Side-chain changes in a nanobody designed against a TOBE domain-containing protein

The target was a TOBE domain-containing protein from Alteromonadales.

Target sequence: FMGNYNVLSAPQAAQLLGLEIQGKLAIRPESIYVRESGREYAPHISKPTPAIIKNHQLLGNVIRYQVQVKGCEIAVDLLNRSSERLLQPGSKLELLFNLNELQQVS

Starting nanobody, numbered sequentially rather than by an antibody scheme: EVQLVESGGGLVQPGGSLRLSCVGSGRDFYYYSVGWYRQAPGQEPEFLARIFLRLRPTYADSVKGRFTISRDLAKSTVYLQMDYLKPEDTAVYYCNANNPQRGLEAWGQGTQVTVSS

Predicted structure:
């Protein structure tokens, strides 16, 4: 339930996604993406939301970034590609949420 | 870019039931948050129920247990089943579709529900 999920309270779901819900939502770090310039996204992907890198953890083939977005801290998993640099604290980016991967909890 | 058409309103006796339908046009209708509101003359609009994706529907306390929102994806339709209707439920009922991710909102034309003996 907690180990590999972002958990959003009702106020956080409203702030981040514009959703009015009862209870809480969960979304996995691998179901949140960093926007790539020039790429179009399917209708189930949210609009881009500005965010700032806070720190990271190396989890083998995955880098877990802790990201600040609209007053919330969100974990986002990206592939750990040896040819790419780590995003540094303070880096600005845009997050995309896979709305089909939202889960209702509690 | 979504258009909504409501139907199913009418005259019903107290204690009766009605099912309202909201048919949405457009391929992305599923990704809209769809809700029902009502407005009686001289009153502010009142939120009733909302459905979004696979999440648990939400209800206003005033109708919880009597009204049920549901959807049929194949027909692009959202329903409001209204049971145990009371004269106080008399109003024009509106369907609303909201996609805050795209900044899009649409309202239906409204359907009259009258609960009277």
């Amino acid at each position: 339930f907690m180990g590999n999920y972002n958990v959003l309270s009702a106020p956080q779901a409203a702030q981040l996604l514009g959703l009015e819900i009862q209870g809480k939502l969960a979304i996995r770090p691998e179901s949140i993406y960093v926007r790539e310039s020039g790429r179009e996204y399917a209708p189930h992907i949210s609009k881009p939301t500005p965010a700032i890198i806070k720190n990271h953890q190396l989890l083998g083939n995955v880098i877990r970034y802790q990201v600040q977005v609209k007053g919330c801290e969100i974990a986002v998993d990206l592939l750990n590609r040896s040819s790419e640099r780590l995003l540094q604290p303070g880096s600005k980016l845009e997050l995309l949420f896979n709305l089909n991967e939202l889960q209702q909890v509690s | 870019e979504v258009q909504l058409v409501e139907s199913g309103g009418g005259l019903v006796q107290p204690g009766g039931s009605l099912r309202l339908s909201c048919v949405g046009s457009g391929r992305d209708f599923y990704y809209y948050s769809v809700g029902w509101y009502r407005q009686a003359p001289g009153q502010e609009p009142e939120f009733l129920a909302r459905i979004f994706l696979r999440l648990r529907p939400t209800y206003a306390d005033s109708v919880k247990g009597r009204f049920t929102i549901s959807r049929d994806l194949a027909k692009s339709t959202v329903y409001l089943q209204m049971d145990y209707l009371k004269p106080e439920d008399t109003a024009v009922y509106y369907c609303n579709a909201n996609n805050p991710q795209r900044g899009l909102e649409a309202w239906g034309q409204g359907t009259q529900v009258t609960v009277s003996s």

All structures and binding effects described here were computed predictions, not measurements.

1. The first variant introduced Y30E+L53R into the starting nanobody, which served as the initial template. Y30 in CDR1 had only grazed target N100, while L53 in CDR2 had rested against target L99. Predicted binding was stronger, and the variant became the template. E30 made no steady contact, but R53 formed a hydrogen bond to target N100, as did the binder's unchanged Y31. A long hydrogen-bond donor plausibly suited this amide better than leucine did, although the effects of the two changes were not separated.

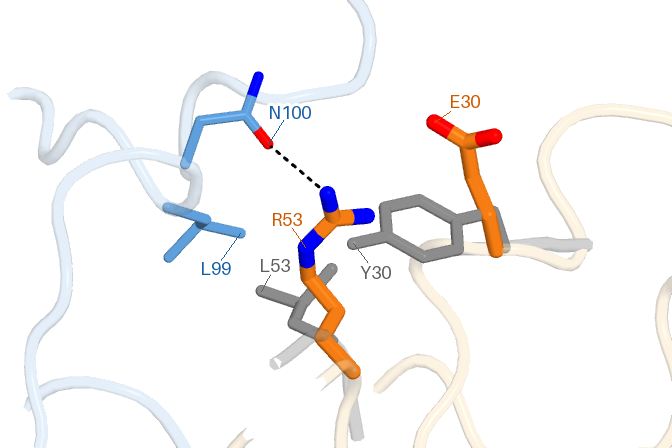
L53R and Y30E beside target L99 and N100, with old side chains in gray, new ones in orange and target residues in blue. Here and below, any dashes link polar atoms that lie close in one sampled model; the description keeps to bonds found in a majority of the models.

2. S33F+R56K+P100V altered all three CDRs. S33 had no steady partner, P100 lay against target G18, and R56 hydrogen-bonded to the backbone of target Q22 while holding target Q104 through packing and a backbone hydrogen bond. Predicted binding became far weaker, so the template was kept. The variant could not be placed reliably on the target. The shorter lysine may have failed to replace arginine's interactions, or phenylalanine may have crowded the loops, but no single change could be blamed.

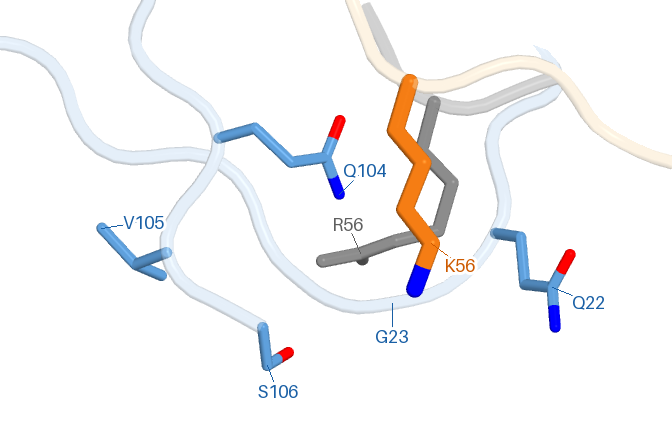
R56K with target Q22, G23, Q104, V105 and S106.

3. R56N, made alone, replaced the same CDR2 arginine that spanned target Q22 and Q104. Predicted binding was essentially unchanged, and the template retained R56. N56 preserved the packing and backbone hydrogen bond with target Q104, and bonded to the backbone of target S106 in place of Q22. This exchange of one polar contact for another suggested that a positive charge was not required here.

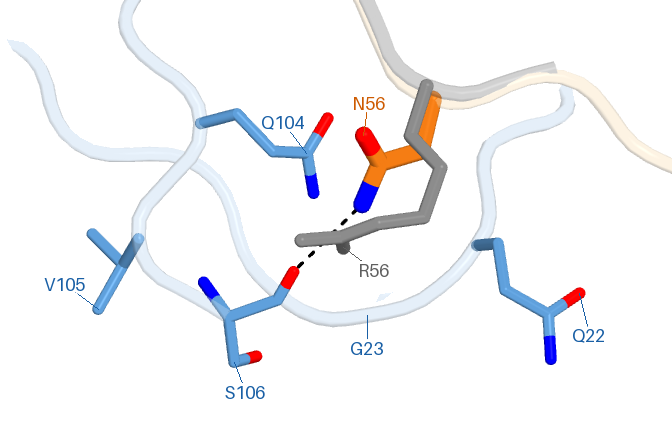
R56N alongside target Q22, G23, Q104, V105 and S106.

4. R54N changed a CDR2 residue that had no persistent contact with the target. The result was stronger predicted binding, and N54 was carried forward. The asparagine made no steady contact either, although R102 in the binder's CDR3 gained a hydrogen bond to the backbone of target A42. Contacts at position 54 therefore did not explain the gain. An effect on loop shape was possible, since asparagine is readily accommodated in turns.

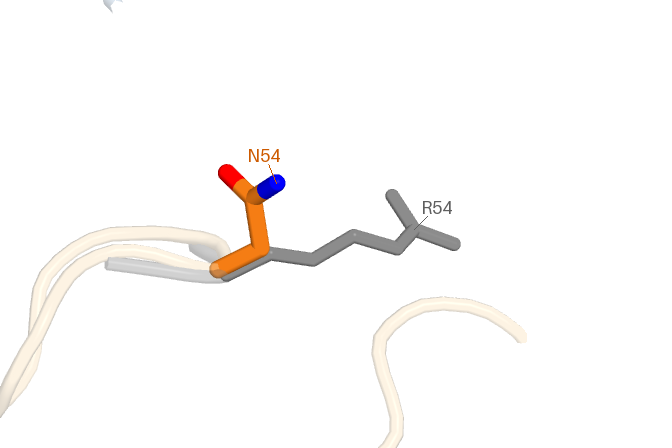
R54N, with no target residue near enough to be drawn.

5. R53L+R56K restored the original leucine at one CDR2 position and placed lysine at another. R53 had hydrogen-bonded to target N100, and R56 in this template engaged target Q22, Q104 and S106. Binding was predicted to be much weaker, and neither change was retained. No dependable model of the complex emerged. Leucine could not supply the side-chain bond to target N100, but lysine, also present in variant 2, may have contributed to the loss.

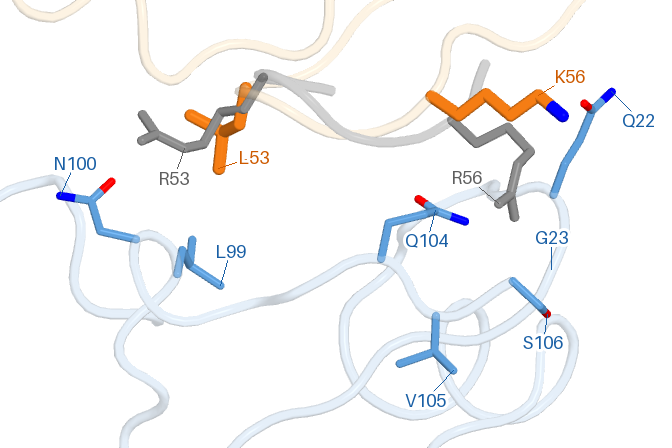
R56K and R53L with target Q22, G23, L99, N100, Q104, V105 and S106.

6. R53S substituted a small polar residue for the arginine bonded to target N100. This change alone made predicted binding far weaker, and R53 stayed. The binding orientation became uncertain. Serine can form hydrogen bonds but has little of arginine's reach and none of its charge, so polarity by itself appeared insufficient at this position.

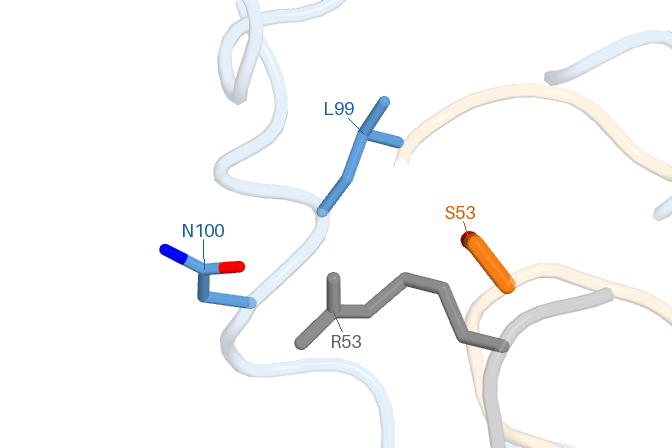
R53S overlaid on the template's pose, with target L99 and N100.

7. R56N+P100V+L104R combined a CDR2 change with two in CDR3. R56 had contacted target Q22, Q104 and S106, P100 had rested on target G18, and L104 had no steady partner. Predicted binding was stronger, and all three changes entered the template. N56 retained all three partners, now with a backbone-to-backbone hydrogen bond to target Q22. V100 still met target G18, R104 made no steady contact, and the binder's L55 gained packing against target I21 and L102. CDR2 thus seemed to sit more snugly. Because R56N alone had been neutral in an earlier template, the benefit may have depended on the accompanying changes or on N54.

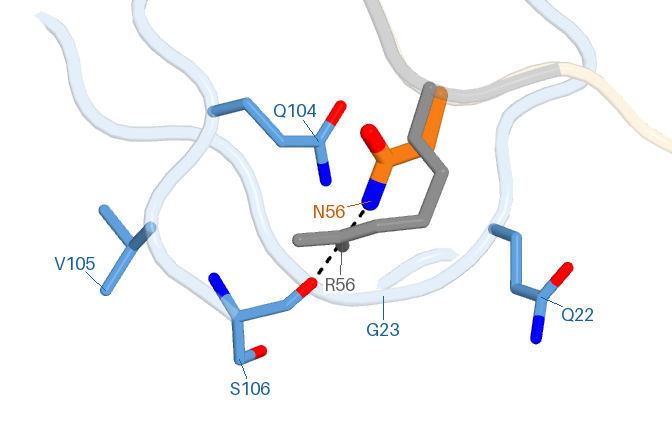
R56N shown against target Q22, G23, Q104, V105 and S106.

8. N56S+Q101R replaced two amide side chains. N56 had linked target Q22, Q104 and S106, while Q101 had hydrogen-bonded to the backbones of target L17 and K47 and leaned on S46. Far weaker predicted binding left the template as it was. S56 held only target Q104, and R101 shifted to target P43 and the I45 backbone. Binder V100 moved from target G18 to L19, L55 lost target I21, and R102 lost its bond to target A42. The altered side-chain lengths probably disturbed the fit of both loops.

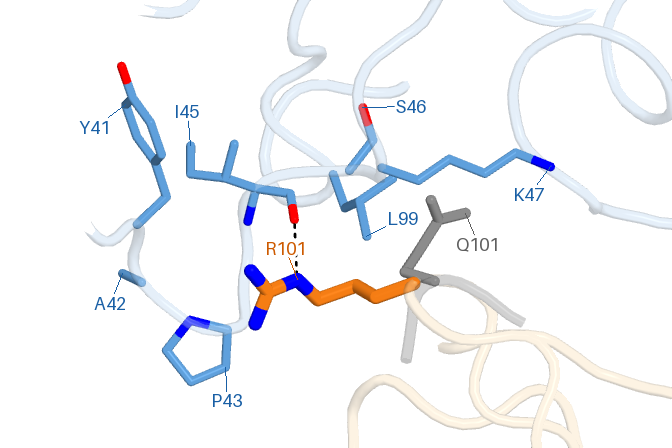
Q101R with target Y41, A42, P43, I45, S46, K47 and L99.

9. The next variant carried Y31H+Q101H+R102N. Y31 had lain against target P43, H44 and N100, also hydrogen-bonding to N100. Q101 had bridged the target backbone at L17 and K47, and R102 had bonded to it at A42 and I45. Predicted binding was much weaker, and the variant was dropped. H31 kept target P43 and H44 but lost N100. H101 bonded to the backbones of target Y41, A42 and I45, N102 only brushed target K47, and V100 left target G18 for L99. The new bonds apparently did not compensate for the loss of the original network.

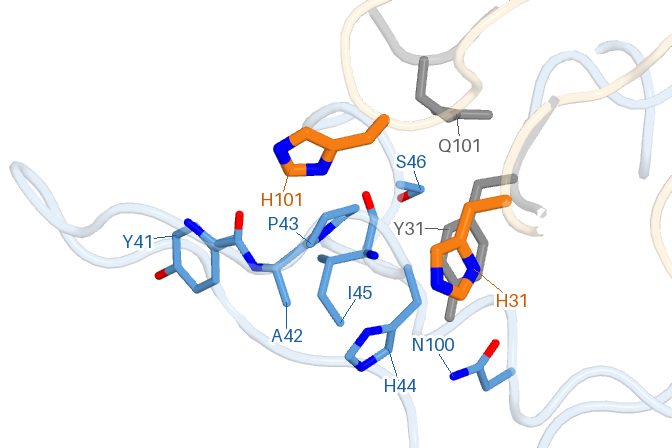
Q101H and Y31H with target Y41, A42, P43, H44, I45, S46 and N100.

10. V100R put a long, charged side chain where valine had touched target G18. The prediction was for weaker binding, so V100 remained. R100 kept that contact and formed a salt bridge with target E20, while binder Q101 gained packing against target L17. However, L55 lost target I21 and L102, and N56 lost its backbone pairing with target Q22. The looser seating of CDR2 seemed to cost more than the charge pair provided.

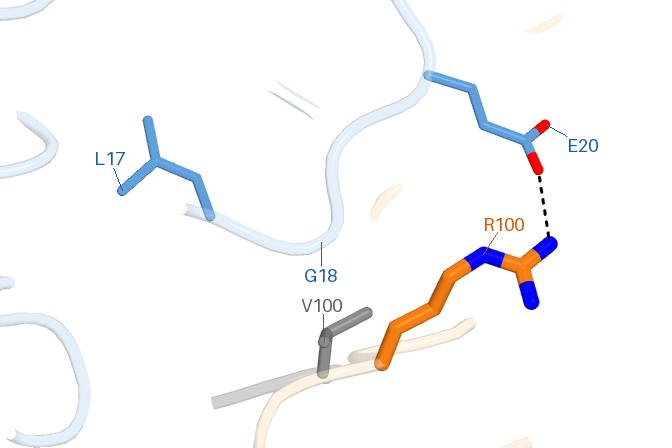
V100R beside target L17, G18 and E20.

11. Y31N+R102F exchanged the tyrosine that covered target P43, H44 and N100 and the arginine that bonded to the backbones of target A42 and I45. The pair gave far weaker predicted binding and was not adopted. No well-defined complex was obtained. Asparagine lacks tyrosine's broad packing surface, and a phenylalanine side chain cannot donate hydrogen bonds to backbone carbonyls, so either change could have been responsible.

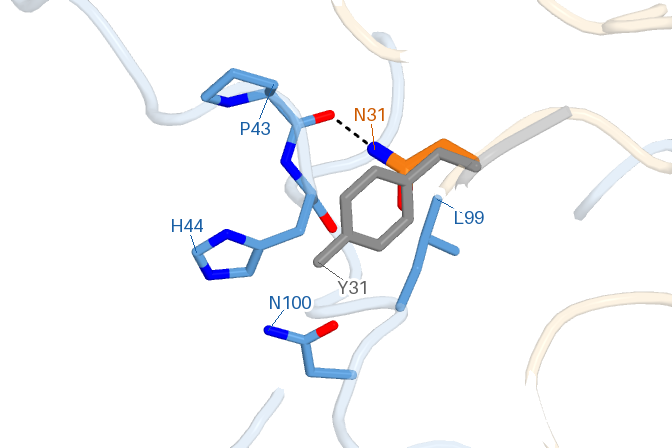
Y31N with target P43, H44, L99 and N100.

12. L55F+R102Y introduced two aromatic residues. L55 had nestled among target I21, L25 and L102, and R102 had held the target backbone at A42 and I45. Predicted binding weakened sharply, and the template stood. F55 touched target L25, L102 and Q104 but not I21, while Y102 made only glancing contact with target K47. Binder N56 also lost target Q22, and Q101 lost its bond to target K47. The rigid rings may have displaced neighboring contacts, though their separate effects were unresolved.

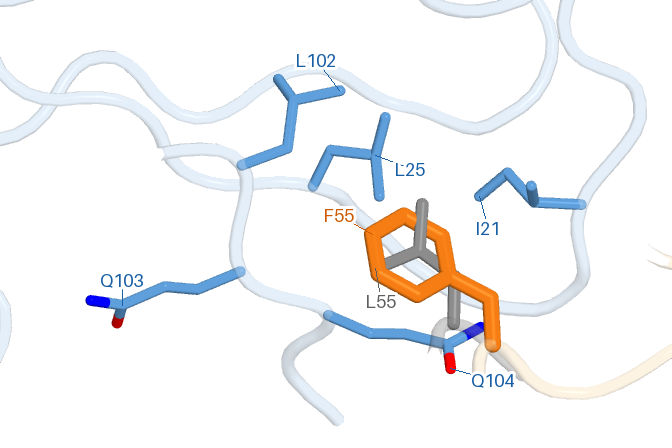
L55F with target I21, L25, L102, Q103 and Q104.

13. L55V+T58G reduced the size of two CDR2 residues. L55 had occupied the hydrophobic patch formed by target I21, L25 and L102, and T58 had lain along target E20, I21 and Q22. Much weaker binding was predicted, and both changes were discarded. The nanobody had no reliable placement on the target. Lost packing was a likely cause, since valine reaches less far than leucine and glycine offers no side chain.

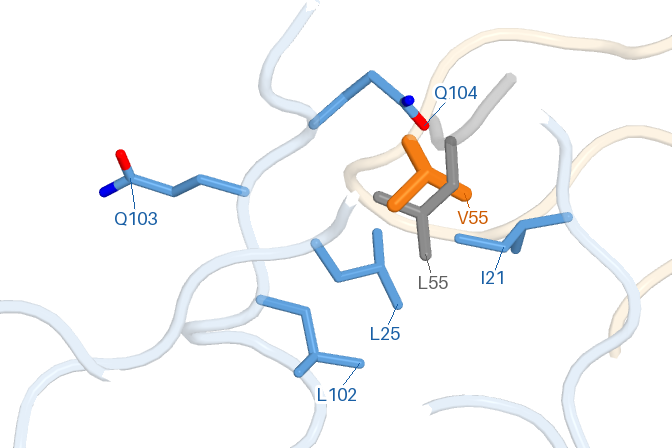
L55V beside target I21, L25, L102, Q103 and Q104.

14. R53Y placed an aromatic residue at the position that had hydrogen-bonded to target N100. Predicted binding was far weaker, and arginine was again retained. The modelled complex was too uncertain for contacts to be assigned. Together with R53S, this suggested that neither a hydroxyl group nor bulk could stand in for arginine's flexible, positively charged donor.

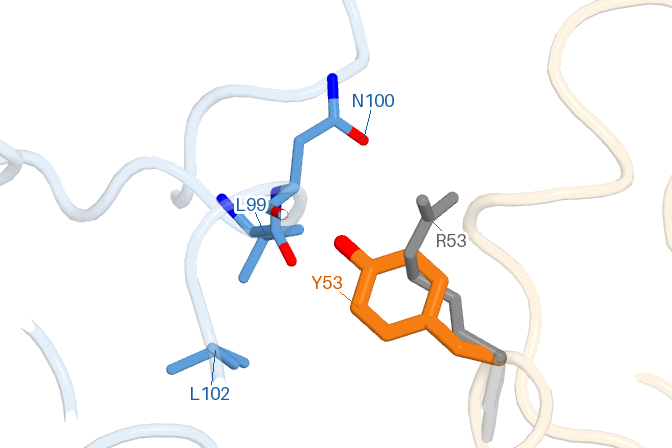
R53Y superimposed on the template's pose, with target L99, N100 and L102.

15. F52G removed the CDR2 ring that had sat against target L19 and L99. With this single change, predicted binding became far weaker, and F52 was kept. No convincing binding arrangement was found. The phenylalanine probably supplied important hydrophobic contact with the two leucines, and glycine may also have made the loop more flexible.

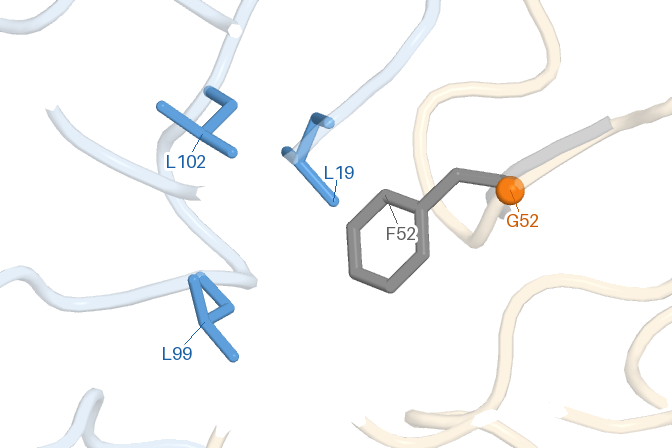
F52G overlaid on the template's pose, with target L19, L99 and L102.

16. Y31F+L55V made two conservative changes. Y31 had contacted target P43 and H44 and hydrogen-bonded to N100, while L55 had met target I21, L25 and L102. The variant showed much weaker predicted binding and was set aside. Its position on the target could not be established. Loss of the tyrosine hydroxyl and shortening of the leucine were both plausible causes. L55V had also appeared in variant 13, but in neither case was it isolated.

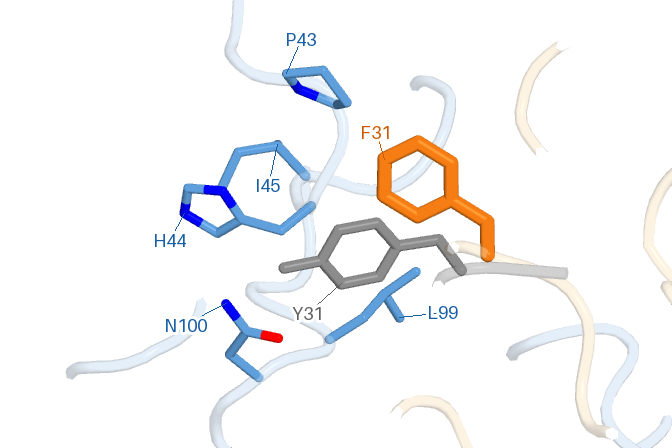
Y31F with target P43, H44, I45, L99 and N100.

17. R53L+Q101Y replaced the arginine bonded to target N100 and the glutamine bridging the backbones of target L17 and K47. Binding was predicted to be far weaker, leaving the template unchanged. No trustworthy interface was modelled. Leucine removed a side-chain donor, as in variant 5, and tyrosine may have been too bulky to reproduce glutamine's bridge.

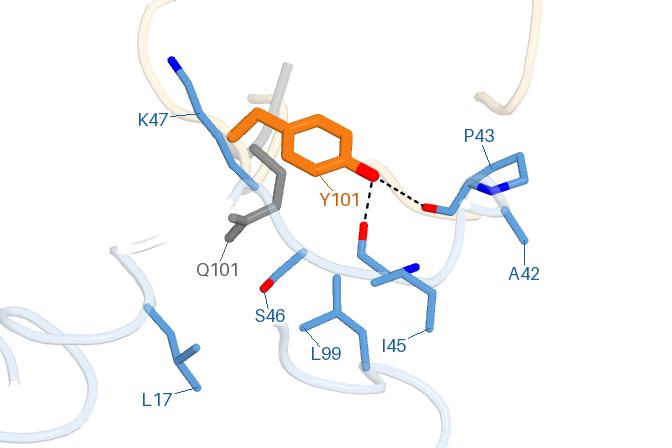
Q101Y with target L17, A42, P43, I45, S46, K47 and L99.

18. E30L+F52Y+Q101V changed one residue in each CDR. E30 had no steady contact, F52 had rested on target L19 and L99, and Q101 had engaged target L17, S46 and K47. Predicted binding was greatly weakened, and none of the changes was carried forward. The bound arrangement was unresolved. Valine lacks glutamine's hydrogen-bonding amide, and tyrosine may have brought a hydroxyl into a nonpolar site, but the loss could not be apportioned among the three changes.

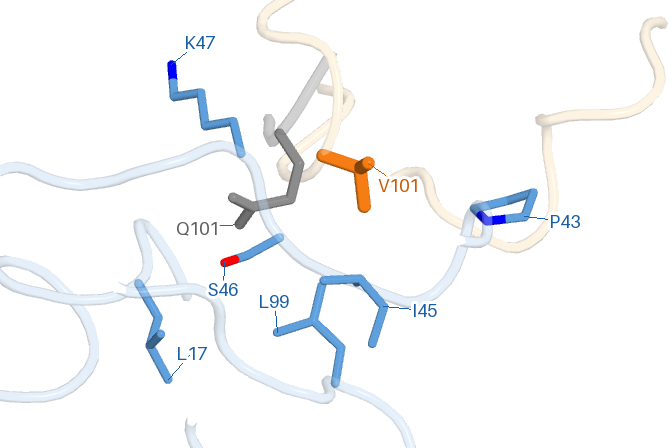
Q101V with target L17, P43, I45, S46, K47 and L99.

The best design overall was variant 7, which carried Y30E+L53R+R54N+R56N+P100V+L104R relative to the start. Its predicted binding was far stronger than that of the starting nanobody, and its interface was modelled with confidence.

Final sequence: EVQLVESGGGLVQPGGSLRLSCVGSGRDFEYYSVGWYRQAPGQEPEFLARIFRNLNPTYADSVKGRFTISRDLAKSTVYLQMDYLKPEDTAVYYCNANNVQRGREAWGQGTQVTVSS

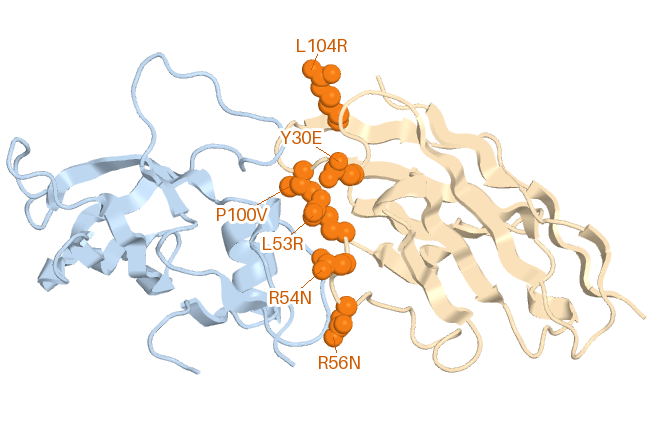
The whole final complex, with the target in pale blue, the binder in pale orange and side chains that differ from the start as orange spheres.

The predictions favored a binder that combined closely fitted hydrophobic packing with hydrogen bonds, many of them to the target backbone. The clearest evidence, from single changes, supported a hydrophobic ring at F52, against target L19 and L99, and a long, flexible donor at R53, reaching target N100. Elsewhere in CDR2, the favored design placed a medium-sized aliphatic residue, L55, among target I21, L25 and L102, a compact amide, N56, between target Q22, Q104 and S106, and T58 along target E20 to Q22. Asparagine was preferred to arginine at binder position 54 despite making no steady contact.

Preferences in the other loops rested mostly on combined changes and were less certain. In CDR1, D28 touched target P43, and Y31 offered a ring to target P43 and H44 and a hydrogen bond to target N100. In CDR3, the predictions favored a small nonpolar residue, V100, against target G18, the Q101 amide between the backbones of target L17 and K47, and the R102 donor at the backbones of target A42 and I45. They disfavored removing the F52 ring, replacing R53 with serine or tyrosine, and every tested combination that altered binder Y31, L55, Q101 or R102. They also argued against gaining a salt bridge to target E20 at the expense of the fit of CDR2.